Engineer: The surface in question spans a helix, a neighboring strand and nearby loops of a DUF3892 domain-containing protein from Leuconostoc. The binder is a nanobody, numbered sequentially.

Target: MTKYYIYKVHYTDNHDQFDEVEVFRTIDGQKFSIKTTTKIKRDAMIEKMMAGVIFETIHQKFGSTKWYRGKEIIIDDDSYIKTESSVKKSDNLGRLPEY

Starting binder: QVQLVESGGGLVQPGGSLRLSCAASGSISSDYAMGWYRQAPGKQRELVAHITSGGRTYYADSVKGRFTISRDNAKNTVYLQMNSLKPEDTAVYYCNEQRILRLGGGLRRYLGYGSWGQGTQVTVSS

Predicted complex (target, then binder):
């Protein structure tokens, strides 16, 4: 199963949807390299999720060089992209650096 | 296993309309999504629209306001009404069926692409 780790996000100007994420790709299904990054647009990410690809947030605490796993990305009933259940009609990938 | 047959493609002038059909037969899951994808020559296949068994819809930004996906549950058939067609809509249109997993709290996960149809050609040209 292919997995991506999202470490940065770009939201649209009104902050109701993201339009792009920056990710690390897994090397052998579980490990990843911070040297192999790519950007994925929202529509492409949704298509990959529909294909069974798993996206999960990943975080680097302030002052640390270590990465900590966050939460899996899920689609809600209105097709918004979220890390947790919410009645808000917007994307929300949790607390990630924005670019 | 589900078998899918697309129909309704053809040649149409810019600004015209077409209605695509995707008839499903065989063993259909109670929790599923069916969708339309398209592939133009030299490009990757891209999602156009999909609809879940619960009636939730999704549209790619490039087709919002012009295309409408709908479902006839009695016929196990999904339709794509395409209006205001543009030359960039020219592609082979594929139907796909896939199972979904309901996670509660209004969340769902897709279990990967399942069956694909053979495709139907849509050409928008003057």
């Amino acid at each position: 199963m292919t997995k991506y780790y999202i470490y940065k996000v770009h939201y649209t100007d009104n902050h109701d949807q993201f339009d792009e994420v920056e990710v690390f790709r897994t090397i052998d299904g579980q490990k990843f390299s911070i040297k192999t990054t790519t950007k994925i647009k929202r529509d492409a990410m949704i298509e990959k999720m529909m294909a069974g690809v798993i996206f999960e947030t990943i975080h680097q605490k302030f002052g640390s060089t270590k990465w900590y796993r966050g939460k899996e990305i899920i689609i809600d009933d209105d097709s918004y992209i979220k890390t947790e259940s919410s009645v808000k009609k917007s994307d929300n990938l949790g607390r990630l650096p924005e670019y | 296993q589900v078998q899918l047959v697309e129909s309704g493609g053809g040649l149409v002038q810019p600004g015209g309309s077409l209605r695509l059909s995707c008839a499903a037969s065989g063993s259909i899951s109670s929790d599923y999504a069916m969708g339309w994808y398209r592939q133009a020559p030299g490009k990757q296949r891209e999602l156009v629209a999909h609809i879940t068994s619960g009636g939730r819809t999704y549209y790619a930004d490039s087709v919002k306001g012009r295309f409408t996906i709908s479902r006839d549950n009695a016929k196990n058939t999904v339709y794509l009404q395409m209006n205001s067609l543009k030359p960039e809509d020219t592609a082979v249109y594929y139907c796909n069926e896939q199972r979904i997993l309901r996670l509660g709290g209004g969340l769902r996960r897709y279990l990967g692409y399942g069956s694909w149809g053979q495709g139907t050609q849509v050409t928008v040209s003057s």

Analyst: Every structure and outcome here is a prediction, with no measured affinity behind it. Mutated residues belong to the binder, and the partners they touch belong to the target.

Engineer: The starting binder has no reliable placement, so no contacts to lose. What about L107R and G112I in CDR3?

Analyst: A predicted loss. This candidate also fails to settle, so contacts offer no explanation.

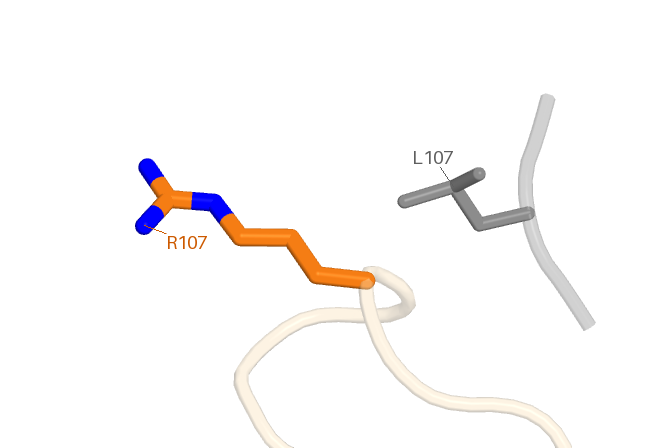
L107R, with the old binder overlaid on the new pose and no target residue near enough to draw; close-ups show old side chains gray, new ones orange and target residues blue. Throughout, dashed lines are the polar contacts of just the one model drawn; only those that persist from model to model count as bonds in the text.

Engineer: And R108I alone, in the same unplaced CDR3?

Analyst: A predicted gain, making this the parent sequence. The binder now docks, with Ile108 hydrogen-bonded to Ile75, backbone to backbone. Branched isoleucine may encourage the extended shape that such pairing needs.

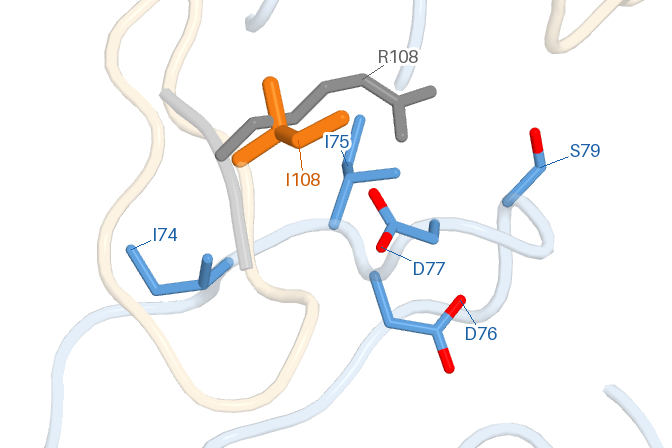
R108I beside target Ile74, Ile75, Asp76 and Asp77.

Engineer: Take Y58R in CDR2, with G106M and I108Q. Tyr58 bonds to Asp43 and touches Ile46, while Gly106 and Ile108 pair with the backbones of Asp77 and Ile75.

Analyst: Strongly disfavored by the calculation. Docking becomes uncertain, perhaps because several anchors change together.

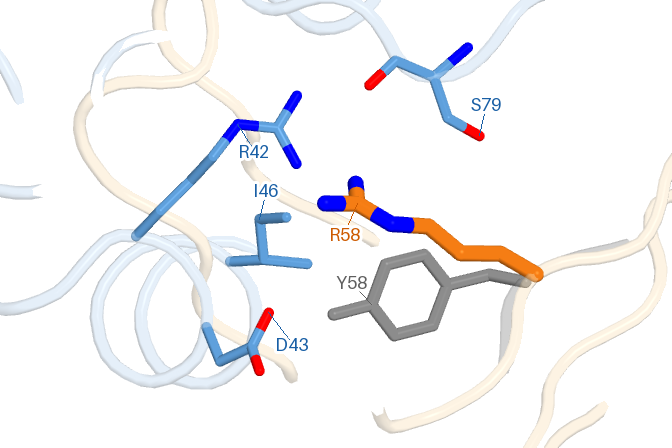
Y58R overlaid on the earlier pose, near target Arg42, Asp43 and Ile46.

Engineer: What of T52S and R56T in CDR2? Thr52 has no stable partner; Arg56 lies against Asp77 and salt-bridges Asp78.

Analyst: The predicted effect is positive, and both are kept. Ser52 grazes Asp77, Thr56 hydrogen-bonds to Asp78 and the Asp77 backbone, and binder Arg102 gains a salt bridge to Asp77. Shorter side chains may let this acidic loop sit closer.

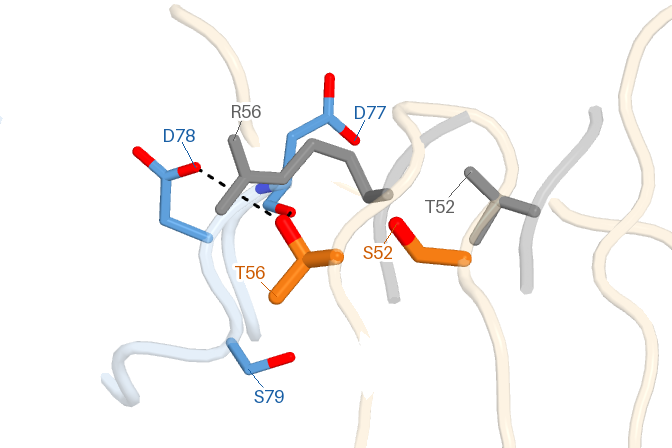
R56T and T52S beside target Asp77, Asp78 and Ser79.

Engineer: How about G105K and L107R? The Gly105 backbone bonds to Ser85, and Leu107 rests on Ile74, Asp76, Glu84 and Ser85.

Analyst: A predicted loss. Lys105 keeps the bond, but Arg107 touches only Ile74, which binder Leu103 no longer reaches. Lost packing probably outweighs any benefit from added positive charge.

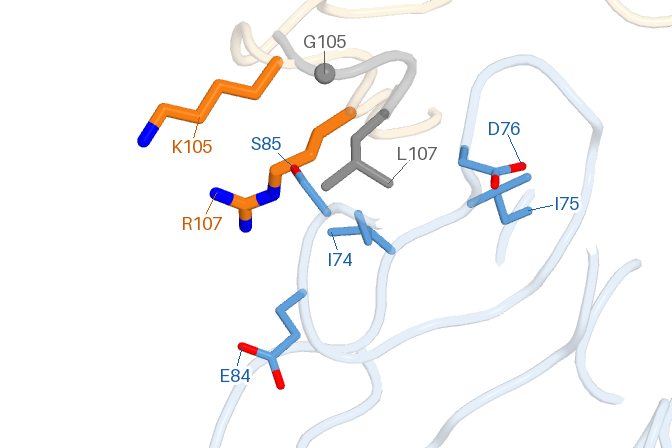
L107R and G105K near target Ile74, Asp76, Glu84 and Ser85.

Engineer: Gln98 in CDR3 hydrogen-bonds to the Met50 backbone. What does Q98F do?

Analyst: The predicted effect is neutral, and the parent sequence stands. Phe98 leans on Met50, apparently trading a polar contact for a comparable nonpolar one.

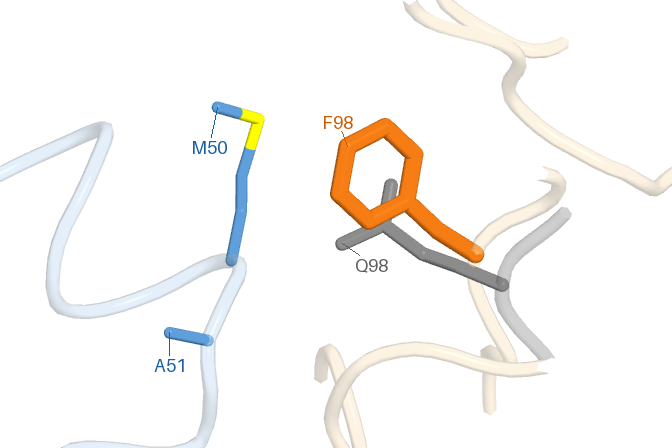
Q98F beside target Met50 and Ala51.

Engineer: Consider R102K, L103F and G112W. Arg102 bridges to Asp77, Leu103 touches Ile74, and Gly112 skims the helix end from Met50 to target Gly52.

Analyst: A large predicted loss, leaving no dependable placement. The aromatic rings may crowd the interface, though the lysine could also contribute.

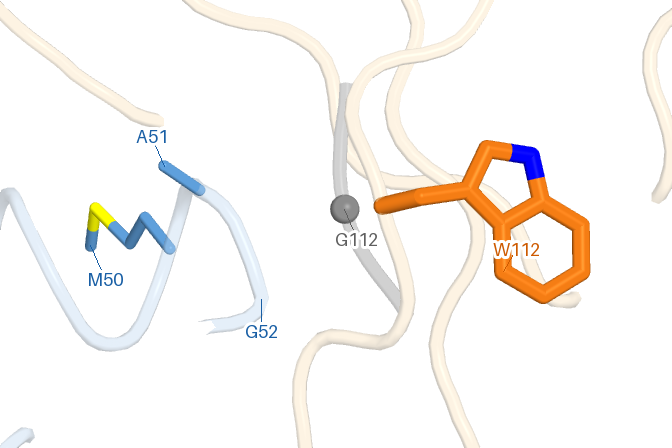
G112W near target Met50, Ala51 and Gly52.

Engineer: And T56H, Q98L and G106Y? Thr56 bonds to Asp77 and Asp78, Gln98 to the Met50 backbone, and Gly106 to the Asp77 backbone.

Analyst: The predicted effect is sharply negative. The binder no longer settles, possibly because bonds to both loop and helix are disturbed.

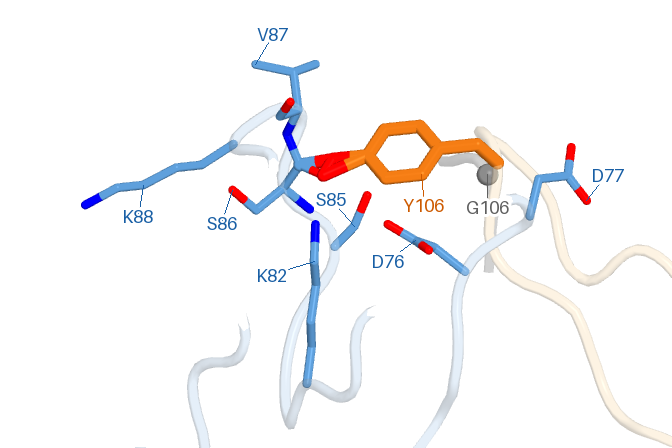
G106Y near target Asp76, Asp77, Lys82 and Val87.

Engineer: What about S53V and Y58L in CDR2? Ser53 has no lasting contact, and Tyr58 now rests on Asp43 alone.

Analyst: Favored by the calculation, so both join the parent sequence. Val53 meets Asp77, Leu58 reaches Asp43 and Ile46, and binder Gly54 pairs with the Asp77 backbone. Thr56 shifts its backbone partner to Asp78. Compact nonpolar side chains seem to seat CDR2 better.

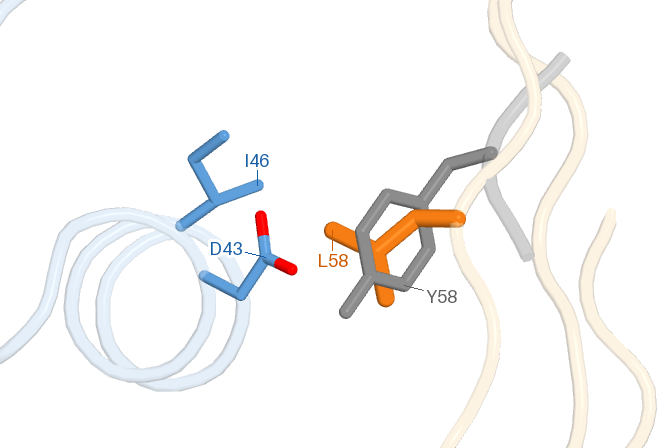
Y58L against target Asp43 and Ile46.

Engineer: Take H50L, S52Y and G54K. Binder His50 touches Met50, while Ser52 and Gly54 now both bond to the Asp77 backbone.

Analyst: A large predicted loss, with the placement in doubt. Tyrosine and lysine may be too big for this close approach.

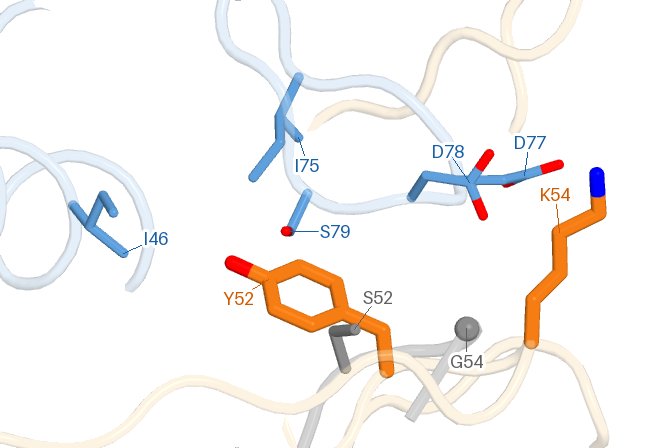
S52Y and G54K near target Ile75, Asp77, Asp78 and Ser79.

Engineer: How do S52G, T56R and R109Q fare? Ser52 and Thr56 bond to the acidic loop's backbone, and Arg109 in CDR3 salt-bridges Glu72.

Analyst: Heavily disfavored by the calculation. Both loop bonds vanish, and Gln109 only hydrogen-bonds to Glu72. Arg56 reaches Gln17 but lies near target Arg42, which may repel it.

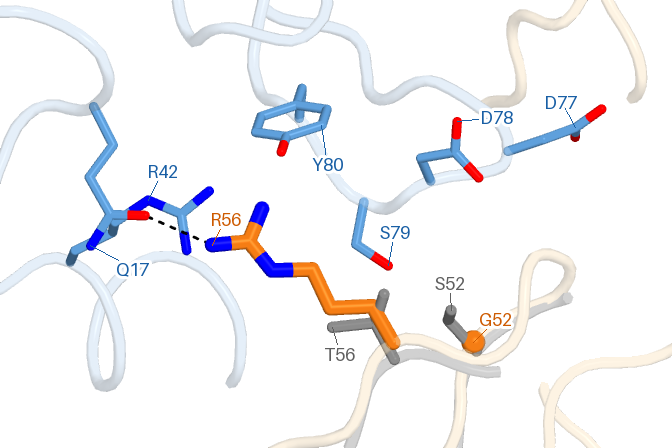
T56R and S52G near target Gln17, Arg42, Asp77 and Ser79.

Engineer: And L58M, G106Q and G112D? Leu58 covers Asp43 and Ile46; Gly106 and Gly112 pair with the backbones of Asp77 and Met50.

Analyst: The predicted effect is strongly negative, and no clear docking remains. Aspartate may fit poorly against the helix end, but its share is unknown.

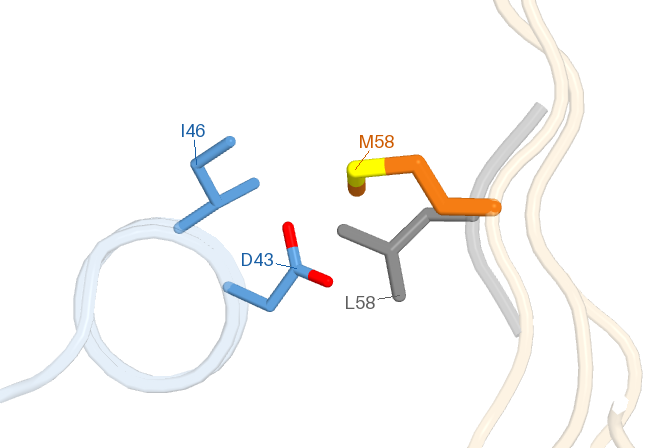
L58M overlaid on the earlier pose, beside target Asp43 and Ile46.

Engineer: Consider Q98K, G105E and G106R. Gln98 bonds to and leans on Met50, Gly105 now lacks a steady partner, and Gly106 pairs with Asp77.

Analyst: A predicted gain, and all three carry forward. Arg106 keeps the backbone bond and adds salt bridges to Asp76 and Asp78. Lys98 still touches Met50, Glu105 brushes Asp77, and Gly112 loses its bond. Charge matching plausibly helps, although arginine's effect is not isolated.

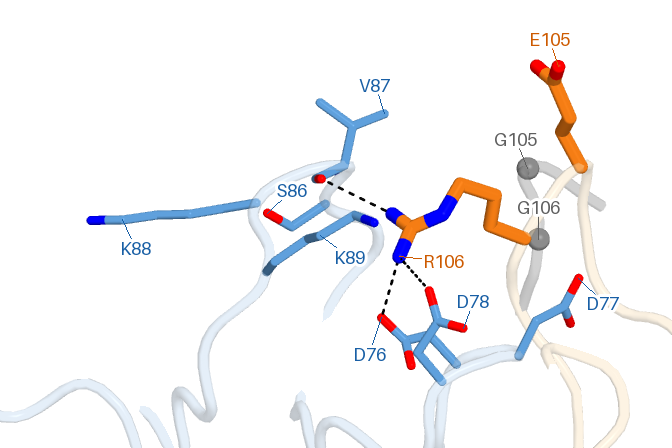
G106R and G105E near target Asp76, Asp77 and Asp78.

Engineer: What about L58R and I108Q? Leu58 rests on Asp43 and Ile46, and Ile108 both bonds to and presses against Ile75.

Analyst: A large predicted loss, with no trustworthy placement. Polar replacements probably suit the two target isoleucines poorly.

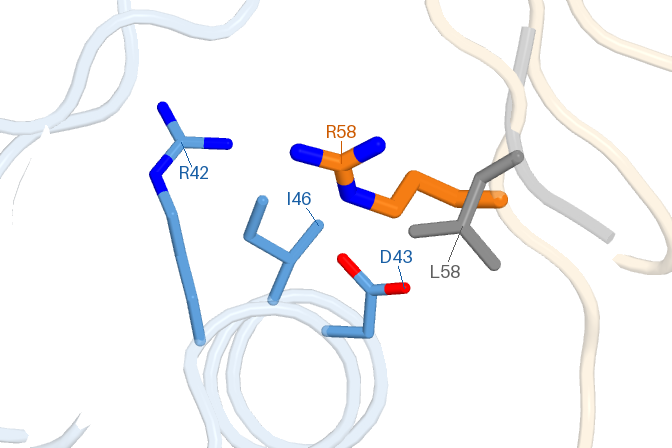
L58R near target Arg42, Asp43 and Ile46.

Engineer: And S52T, T56S and Y113D? Ser52 and Thr56 bond to the backbones of Asp77 and Asp78, and Tyr113 in CDR3 covers Ala51.

Analyst: Strongly disfavored by the calculation. Thr52 loses contact, Ser56 switches to Asp77, and Asp113 hardly reaches Ala51. Binder Val53 and Gly54 also release Asp77, suggesting that CDR2 slips.

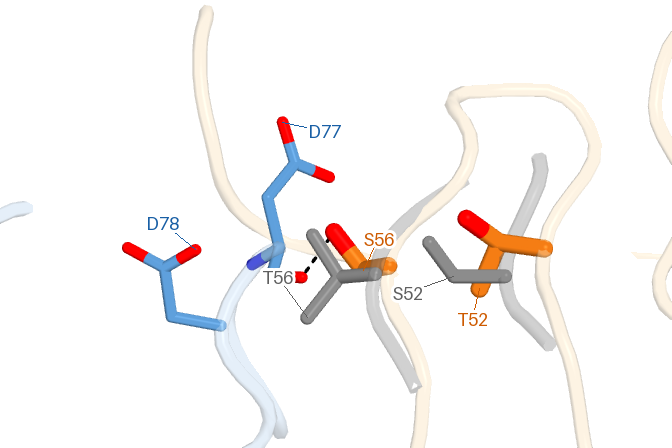
T56S and S52T near target Asp77 and Asp78, with the old binder overlaid on the new pose.

Engineer: Take S52Y, V53H and L58Y. Ser52 and Val53 engage Asp77, and Leu58 touches Asp43 and Ile46.

Analyst: The predicted effect is very negative. Tyr52 reaches Met50, Ile75 and Ser79, and His53 bonds to Asp77, but Tyr58 misses Ile46. Gly54 and Thr56 lose their bonds to the target backbone, so the rings may push CDR2 out of position.

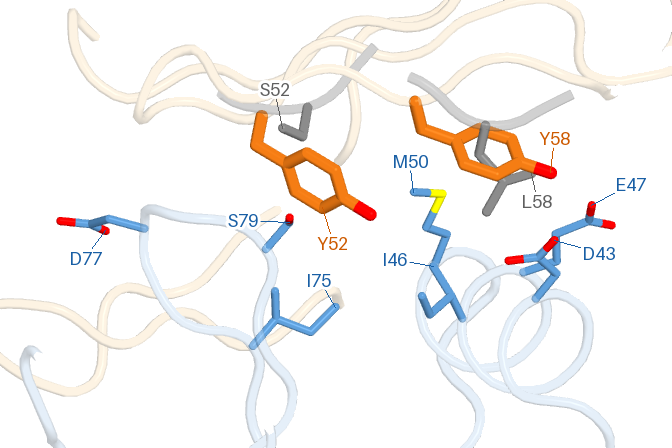
S52Y and L58Y near target Asp43, Ile46, Met50, Ile75 and Asp77.

Engineer: What does S52P do alone, given serine's bond to the Asp77 backbone?

Analyst: It brings a predicted loss. Pro52 merely grazes Ser79 and Thr56 loses its bond to Asp78, although binder Lys64 gains a salt bridge to Asp43. Proline cannot donate a hydrogen bond, which likely matters here.

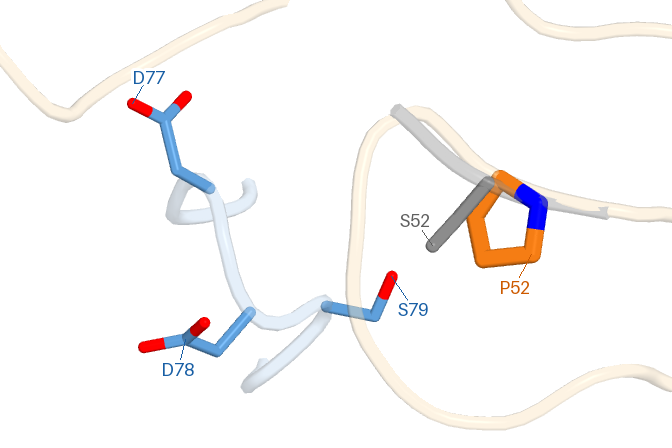
S52P beside target Asp77, Asp78 and Ser79.

Engineer: How about S52N, K98L and R106Q? Ser52 bonds to Asp77, Lys98 touches Met50, and Arg106 bridges Asp76 and Asp78.

Analyst: A large predicted loss. Asn52 bonds to Ser79 and the Asp76 backbone, and Leu98 stays on Met50. Gln106 keeps its backbone bond but cannot form salt bridges, a likely cost.

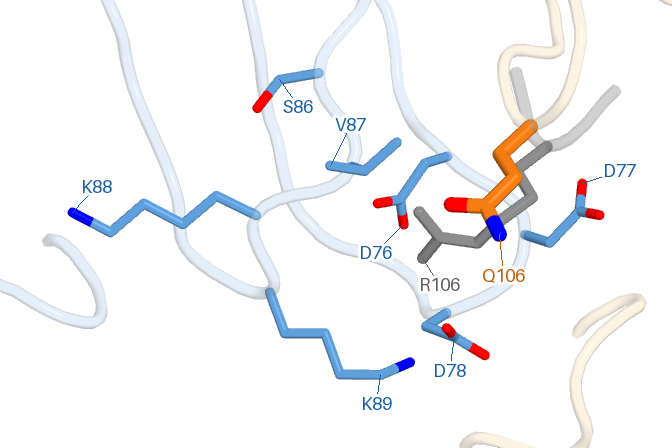
R106Q near target Asp76, Asp77 and Asp78.

Engineer: And S52N, G54N and R106H? All three parent residues bond to the Asp77 backbone, and Arg106 has its salt bridges.

Analyst: Sharply disfavored by the calculation. Asn52 bonds to Ser79, Asn54 adds a bond to Asp78, and His106 touches Val87. The missing salt bridges may be responsible, but S52N again accompanies their loss.

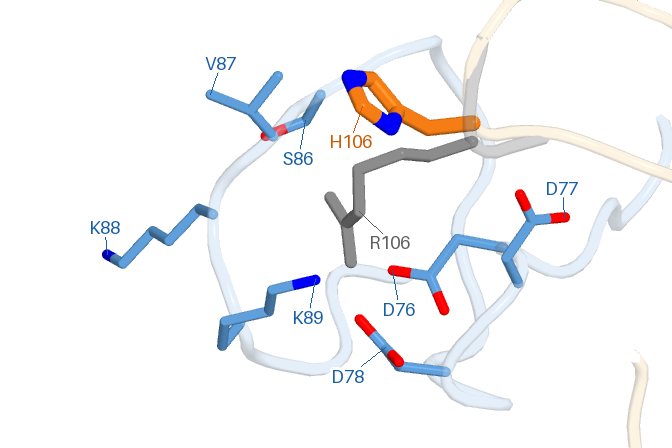
R106H near target Asp76, Asp77, Asp78 and Val87.

Engineer: Which design comes out best overall?

Analyst: The one carrying T52S, S53V, R56T, Y58L, Q98K, G105E, G106R and R108I. It is predicted to do far better than the start, with a confidently modelled interface.

Its sequence: QVQLVESGGGLVQPGGSLRLSCAASGSISSDYAMGWYRQAPGKQRELVAHISVGGTTLYADSVKGRFTISRDNAKNTVYLQMNSLKPEDTAVYYCNEKRILRLGERLIRYLGYGSWGQGTQVTVSS

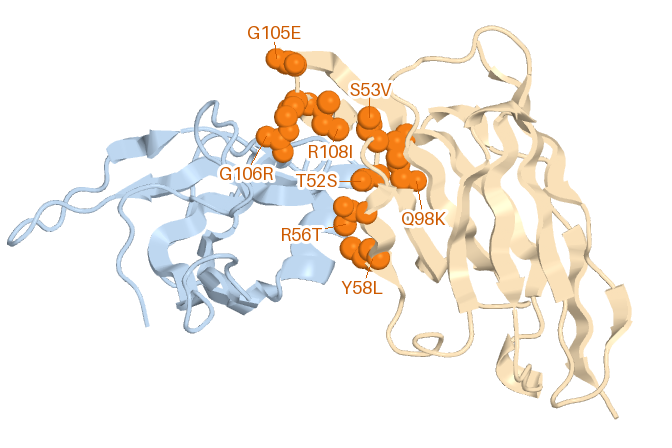
The final complex, with the target pale blue, the binder pale orange and side chains that differ from the start as orange spheres.

Engineer: So what does this target want from a binder?

Analyst: The predictions favor a close fit around its acidic stretch, Asp76 to Asp78. Compact binder residues Ser52, Val53, Gly54 and Thr56 approach it from CDR2, while Arg102 and Arg106 supply positive charge from CDR3. Arg109 pairs with target Glu72.

Along the target strand, the predictions favor nonpolar Leu103 and Leu107 on Ile74, and Ile108 paired with Ile75. On the helix, binder Leu58 covers Ile46, His50 and Tyr110 meet Met50, and Tyr113 covers Ala51. Position 98 is more tolerant.

They disfavor proline at binder position 52. With less certainty, since these mutations come in groups, they also disfavor bulk at 52, 54, 56 and 112, arginine at 58 or 107, glutamine at 108, and giving up Arg106.